Mutating a minibinder against a Brevundimonas BLUF domain-containing protein

A proline at the start of a helix marks this site on a BLUF domain-containing protein from Brevundimonas sp. The site also offers aromatic rings, leucines and charged side chains to an 84-residue minibinder. Every structure here is predicted, and every binding outcome is inferred from those structures, not measured.

Target sequence: MAISLKTSPDALEQLIYVSIDTREVTNPIRAADILAEARRNNARDDITGVLTFTGGRFVQILEGRNDRLEDLLARLAVDHRHRDLNILERRTITHRDFQGWDMVSPRLARSQIDRLNILLNQTPTDLDAYVDLLAEAVHRQANALAEYGYDPREDAPDGQSAGSPTA

Starting binder: MSKNRKVIIELKEDGETVIVRVYKKKDDDYILVRQIEEDLYGFDLLIDIANWYRKRNPELSDDELIALAVELIIKAFGPEVVEQ

In silico complex, binder last:
Amino acid sequence: MAISLKTSPDALEQLIYVSIDTREVTNPIRAADILAEARRNNARDDITGVLTFTGGRFVQILEGRNDRLEDLLARLAVDHRHRDLNILERRTITHRDFQGWDMVSPRLARSQIDRLNILLNQTPTDLDAYVDLLAEAVHRQANALAEYGYDPREDAPDGQSAGSPTA
Amino acid sequence: MSKNRKVIIELKEDGETVIVRVYKKKDDDYILVRQIEEDLYGFDLLIDIANWYRKRNPELSDDELIALAVELIIKAFGPEVVEQ
């Protein structure tokens, strides 16, 4: 019996998922530590992405090789800080929308959060608009900060800013 | 000298909003010079900027580094992101 494989293990994929925070109330420093851990793991595995959190739900968009995303999902499934992981969309891509970001949580205004929630709850989910809104927010944030000299990608571990816009 | 800035970080009663207050030493008192509000997970950007400053300024205290990060956020997002 032959098993049909739809995606090779090294195909570049983009995945969006939702999970429920277990209500481990955190001070601001603990929240930053969680993101730092995600960034280290993602840098190791060449995964890029964005995370948002509101109303007790994590929403993430992740980009990387199929096999590395599968390994990450397996780790998330046993993570005590999340439950009810729900994959909303998974697709093959030809370019990353969050290149240069091992994990970013952009600063969002209330109206942007409301818009994202509307897009996420549509039937069917308008994933392209959702990703575009987040990618725009990340890029505007990075550009605004860069005008005042902030460039965190030059200071990434091991000095790797590979995949920055100038590459 | 290392105490020219004092930073107080307060989690509001809603459990989701962080207030960051920056004070400057003047004589024997501290005077509030900056205040911002961040969503709890949005506070991560402030910490990232402070750590970025730390790599270039290892002599500065944590409060001074956070004060620099607050200045940067205000410059980049200030009047256009202030809530009423």

That proline is the target's Pro28. All mutations are in the binder, and each is made on the running best, initially the starting design.

1. What does Leu40 to Tyr do to binding, given that this leucine in the binder's first helix rests on target Pro28? Nothing notable: predicted binding holds steady, and Leu40 stays. The tyrosine hydrogen-bonds to the backbone of target Val25 and spreads over Thr26, Asn27, Pro28 and Ala31. There appears to be room for a ring, though the added contacts bring no evident benefit.

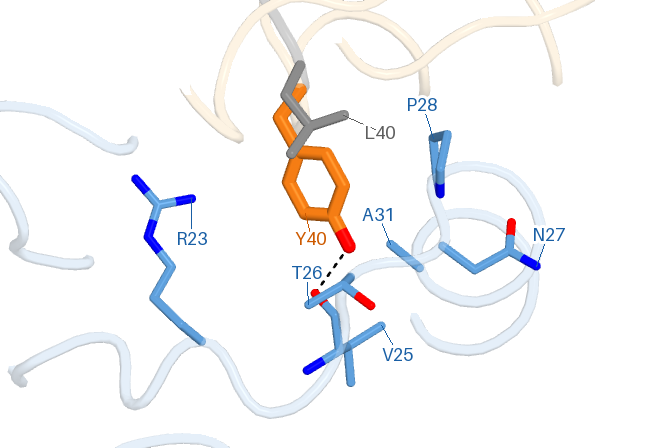
Leu40 to Tyr, with the old side chain gray, the new one orange, and target residues including Val25, Pro28 and Ala31 blue. These views use one predicted model apiece and draw its polar contacts as dashes; the text follows the consensus of the predictions, so the two can differ.

2. Asp48, in the binder's first helix, forms a salt bridge with target Arg39. Might Asp48 to Arg make a weaker binder? Not weaker; it is predicted to be stronger, in fact, and becomes the running best. The binder shifts, and the arginine pairs with target Glu154 and hydrogen-bonds to the backbone of Pro152. Reaching these partners probably outweighs the cost of lying against the like-charged Arg39.

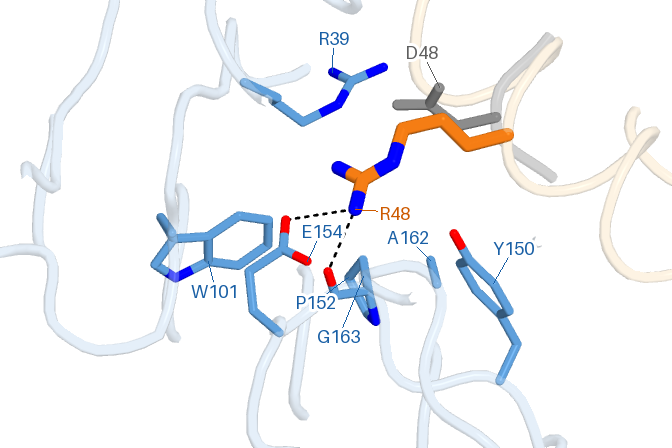
Asp48 to Arg, shown with target Arg39, Pro152 and Glu154.

3. Ile73, in the binder's second helix, touches target Arg107. Does Ile73 to Asp reduce the binder's hold? No, the modelled hold is about the same, and the mutation is left behind. The aspartate keeps the contact and adds a salt bridge to Arg107, which may only repay the cost of drawing the charges out of water.

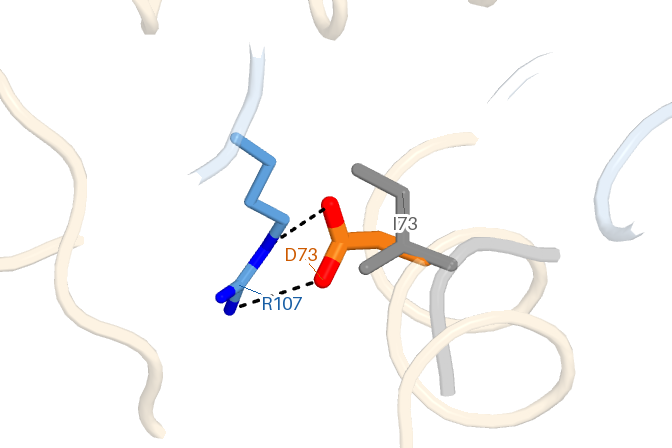
Ile73 to Asp beside target Arg107.

4. Ile9, on the binder's first strand, only grazes target Pro28. If we mutate Ile9 to His, do we lose affinity? No, we gain predicted affinity, and His9 joins Arg48 in the running best. The histidine settles against Pro28, whose ring plausibly suits a flat partner. Elsewhere, binder Leu45 picks up target Arg107 and Gln141, while binder Phe43 leaves target Ile29.

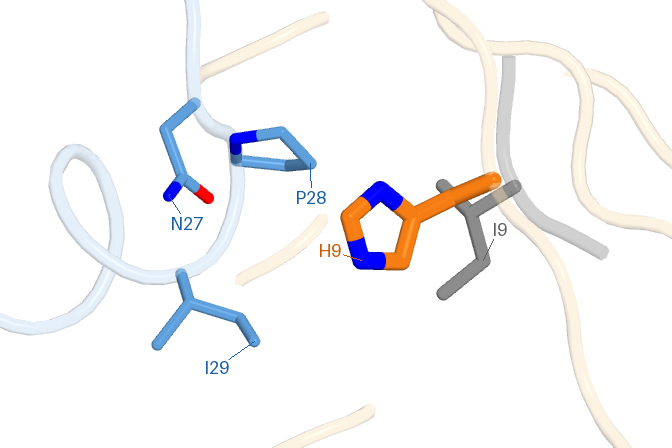
Ile9 to His, with target Asn27, Pro28 and Ile29.

5. How does Ile49 to Leu affect affinity, at a spot where the binder's first helix meets target Tyr150? There is no discernible effect on computed affinity, so Ile49 remains. Leucine lies against the same tyrosine, suggesting that either branching pattern can supply this nonpolar contact.

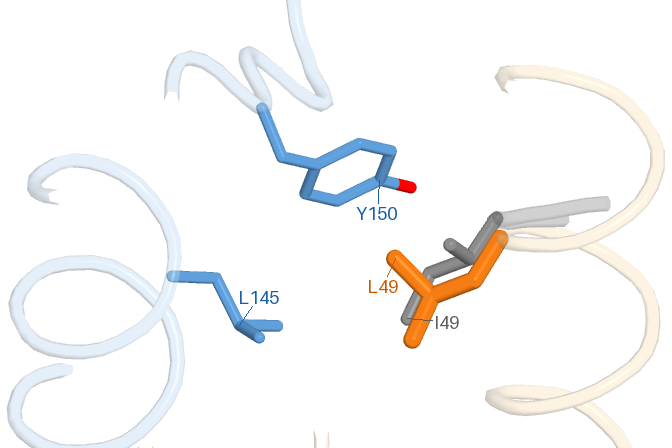
Ile49 to Leu near target Leu145 and Tyr150.

6. Phe43, in the binder's first helix, leans on target Pro28. Is the Phe43 to Arg mutant at least as good as the running best? No, it is predicted to fall far short and is dropped. Arginine still reaches Pro28, but binder Asp44 loses target Ala32 as contacts rearrange elsewhere. A flexible, charged chain is probably a poor substitute for an aromatic face against the proline.

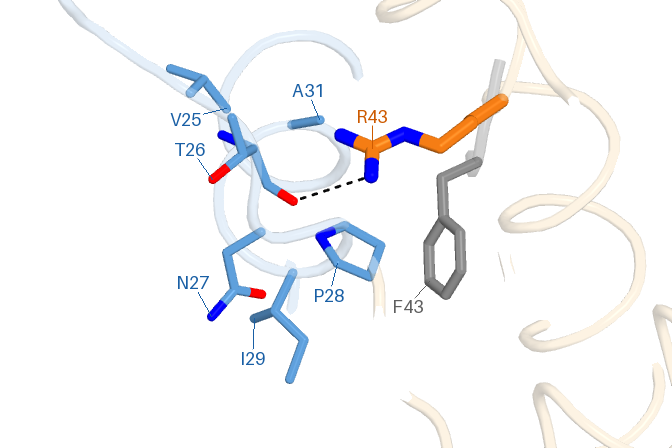
Phe43 to Arg, with target residues including Pro28, Ile29 and Ala31.

7. What does Ile49 to Val do to binding, as it shortens the side chain touching target Tyr150? Predicted binding hardly moves, and the running best is unchanged. Valine also reaches Tyr150, so isoleucine's extra carbon seems dispensable.

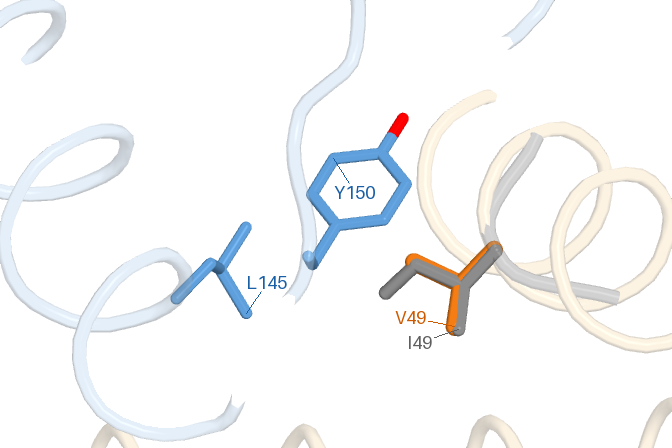
Ile49 to Val alongside target Leu145 and Tyr150.

8. The binder's Leu40 now contacts target Pro28 and Ala31. Would Leu40 to Glu make a weaker binder? Yes, a far weaker one by prediction, so leucine is kept. Glutamate retains Pro28 but not Ala31, and the binder moves, parting its His9, Leu11 and Glu16 from target Pro28, Thr26 and Phe53, respectively. A charge is likely unwelcome on this largely nonpolar patch.

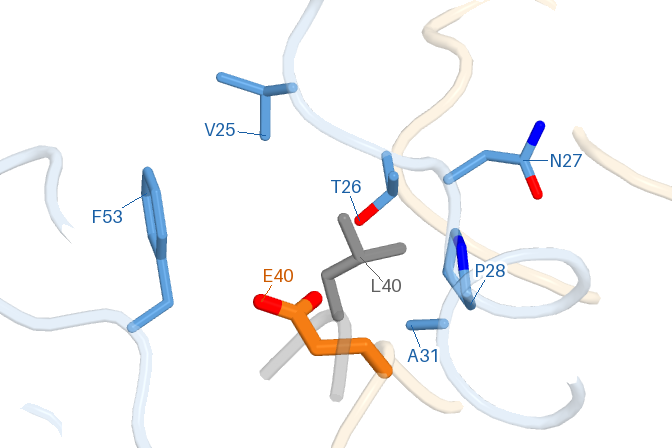
Leu40 to Glu, with target residues including Pro28, Ala31 and Phe53.

9. Glu38, on the binder's third strand, makes a salt bridge with target Arg107. May I ask whether Glu38 to Pro loosens the hold? Yes, the modelled hold is greatly reduced, and Glu38 stays. Proline finds no lasting partner, and the binder changes position, again losing the contacts made by its His9 and Glu16 with target Pro28 and Phe53. The missing charge pair could be responsible, as could proline's poor fit in a strand; this mutant cannot separate the two.

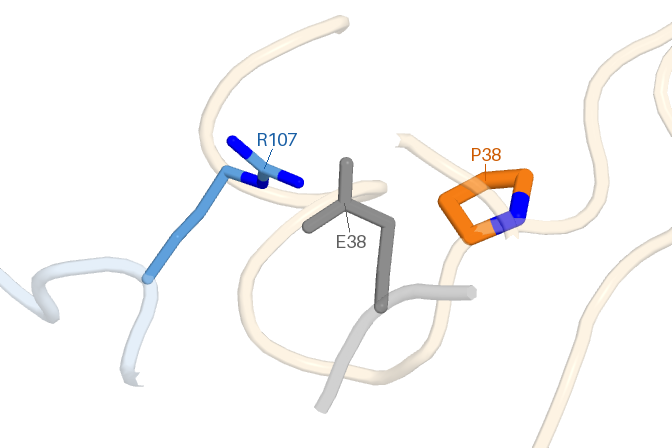
Glu38 to Pro, shown with target Arg107.

10. Phe77, in the binder's second helix, sits among target Arg107, Gln141, Ala144 and Leu145. If we make Phe77 to Ile, do we lose affinity? No, predicted affinity is kept, though the mutation is not carried forward. Isoleucine retains only Gln141 and Leu145, which suggests that a smaller hydrophobic group is enough here.

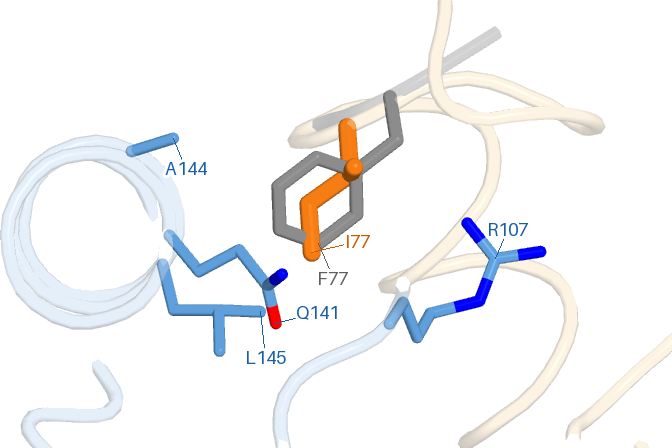
Phe77 to Ile among target Arg107, Gln141, Ala144 and Leu145.

11. Tyr41, in the binder's first helix, nestles against target Ala31, Ile34, Leu35, Leu51, Phe53 and Phe58. What is the effect of Tyr41 to Ile on affinity? Computed affinity decreases, and the tyrosine is retained. In a shifted complex, isoleucine touches target Ser105 and Arg107 instead. It is probably too short to fill the hydrophobic pocket between the target's helix and strands.

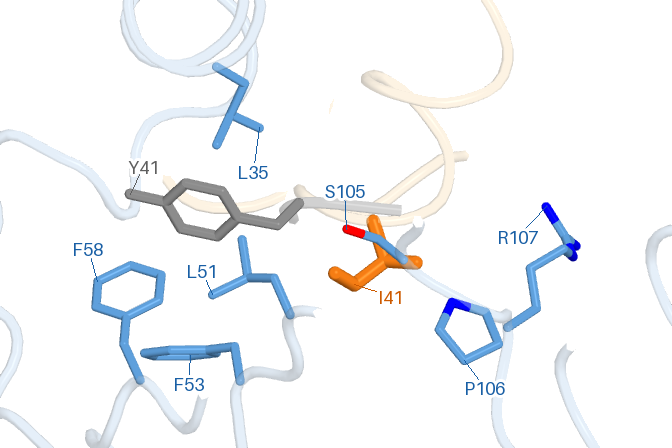
Tyr41 to Ile, with target residues including Leu35, Phe53, Ser105 and Arg107.

12. I need a binder at least as good as the running best. Does Ile49 to Pro, at the contact with target Tyr150, clear that bar? Yes, it is predicted to match the running best, without replacing it. Proline still meets Tyr150. Binder Arg48 gains a hydrogen bond to the backbone of target Asp155, while some contacts with target Leu145 and Tyr148 disappear. Proline usually disrupts helices, and the contacts do not clearly explain why it is tolerated.

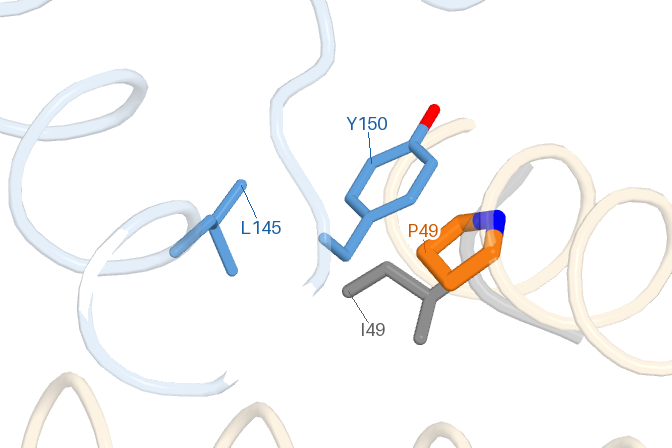
Ile49 to Pro near target Leu145 and Tyr150.

13. What does Gln84 to His do to binding, when this terminal residue of the binder has no persistent contact with the target? Predicted binding stays level, and Gln84 remains. Histidine finds no partner either, presumably because it lies too far from the interface.

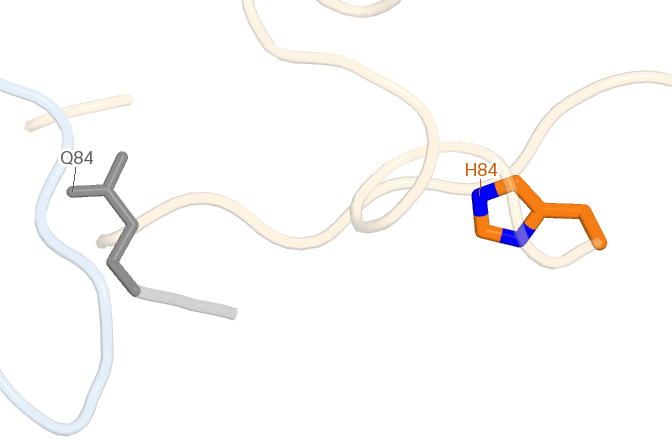
Gln84 to His, with the old binder overlaid on the new pose and no target residue near enough to draw.

14. Could you tell me whether Leu40 to Met, replacing the side chain against target Pro28 and Ala31, makes a weaker binder? Yes, it is predicted to be much weaker and is set aside. Methionine keeps both contacts and adds target Phe53, yet the binder slides, and its His9, Leu11 and Glu16 lose the same partners as with glutamate at this position. Since tyrosine is tolerated, neither size nor hydrophobicity alone explains this; how the side chain seats the whole binder may matter more.

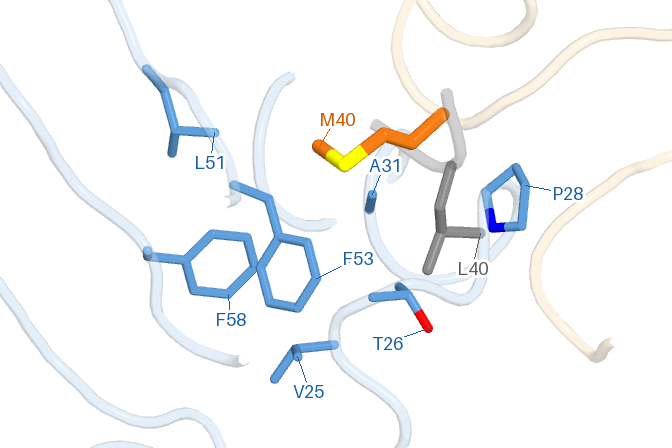
Leu40 to Met, with target residues including Pro28, Ala31 and Phe53.

15. The binder's Tyr41 occupies the pocket lined by target Ala31, Ile34, Leu35, Leu51, Phe53 and Phe58. Does Tyr41 to Leu reduce the hold? Yes, the expected hold is reduced, and Tyr41 stays. Leucine keeps target Leu35, Leu51 and Phe53 and adds Thr52 and Ser105, but misses Ala31, Ile34 and Phe58. As with isoleucine, a smaller aliphatic group seems unable to span what the ring covers.

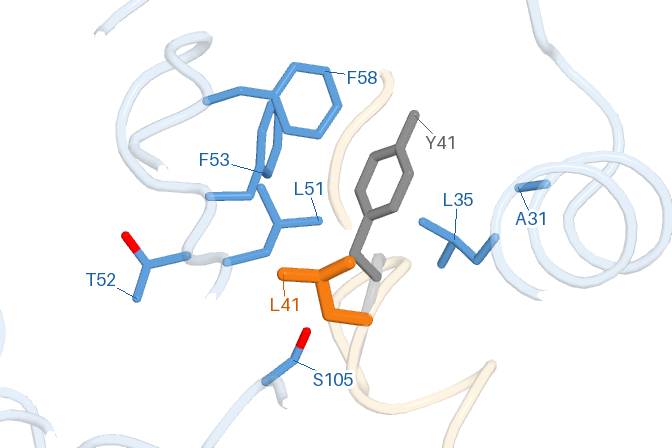
Tyr41 to Leu, with target residues including Leu35, Leu51, Phe53 and Phe58.

16. Asp39, on the binder's third strand, just brushes target Pro106, Leu108 and Ile113. If we mutate Asp39 to Asn, do we lose affinity? No, predicted affinity rises, and this mutant becomes the running best. Asparagine hydrogen-bonds to the backbone of target Phe53, while binder Leu40 gains contact with Phe53 and binder Trp52 with target Glu154. The amide likely helps because it can donate a hydrogen bond, as a carboxylate cannot, and brings no charge to these nonpolar surroundings.

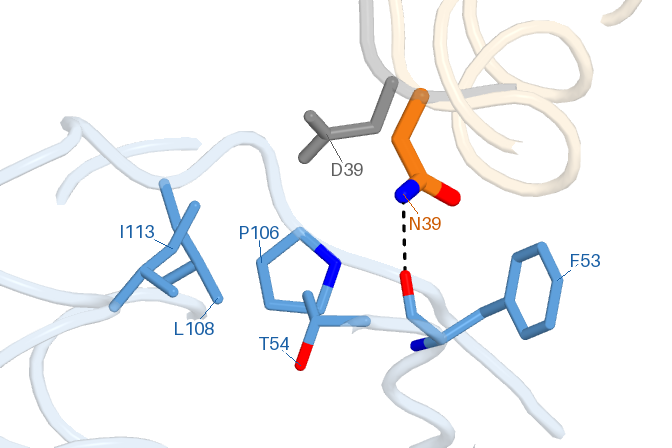
Asp39 to Asn, with target residues including Phe53, Pro106 and Leu108.

The best design overall combines Ile9 to His, Asp39 to Asn and Asp48 to Arg. It is predicted to bind far better than the starting design, and its interface is modelled with confidence.

Final binder: MSKNRKVIHELKEDGETVIVRVYKKKDDDYILVRQIEENLYGFDLLIRIANWYRKRNPELSDDELIALAVELIIKAFGPEVVEQ

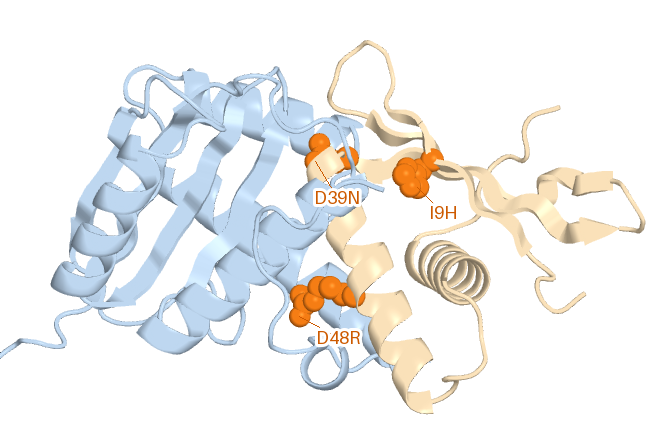
The whole final complex, with the target pale blue, the binder pale orange, and the mutated His9, Asn39 and Arg48 as orange spheres.

What, then, does this target want from a binder? The predictions favor rings against its Pro28, supplied by binder His9 and Phe43, and a large aromatic such as binder Tyr41 in the pocket around its Leu35, Phe53 and Phe58. Binder position 40 takes leucine or tyrosine. Among polar binder residues, they favor Glu38 opposite target Arg107, a neutral amide at 39 for the backbone of target Phe53, and a long positive side chain at 48 that reaches target Glu154 or, in the final complex, Asp155.

Binder positions 49, 73, 77 and 84 accept the replacements tried without predicted gain. The changes to avoid are proline at 38, glutamate or methionine at 40, smaller aliphatic residues at 41 and arginine at 43. Several of these pull the binder's His9 off target Pro28 and its Glu16 off target Phe53, so the predictions favor side chains that fit their own spot while leaving those contacts in place.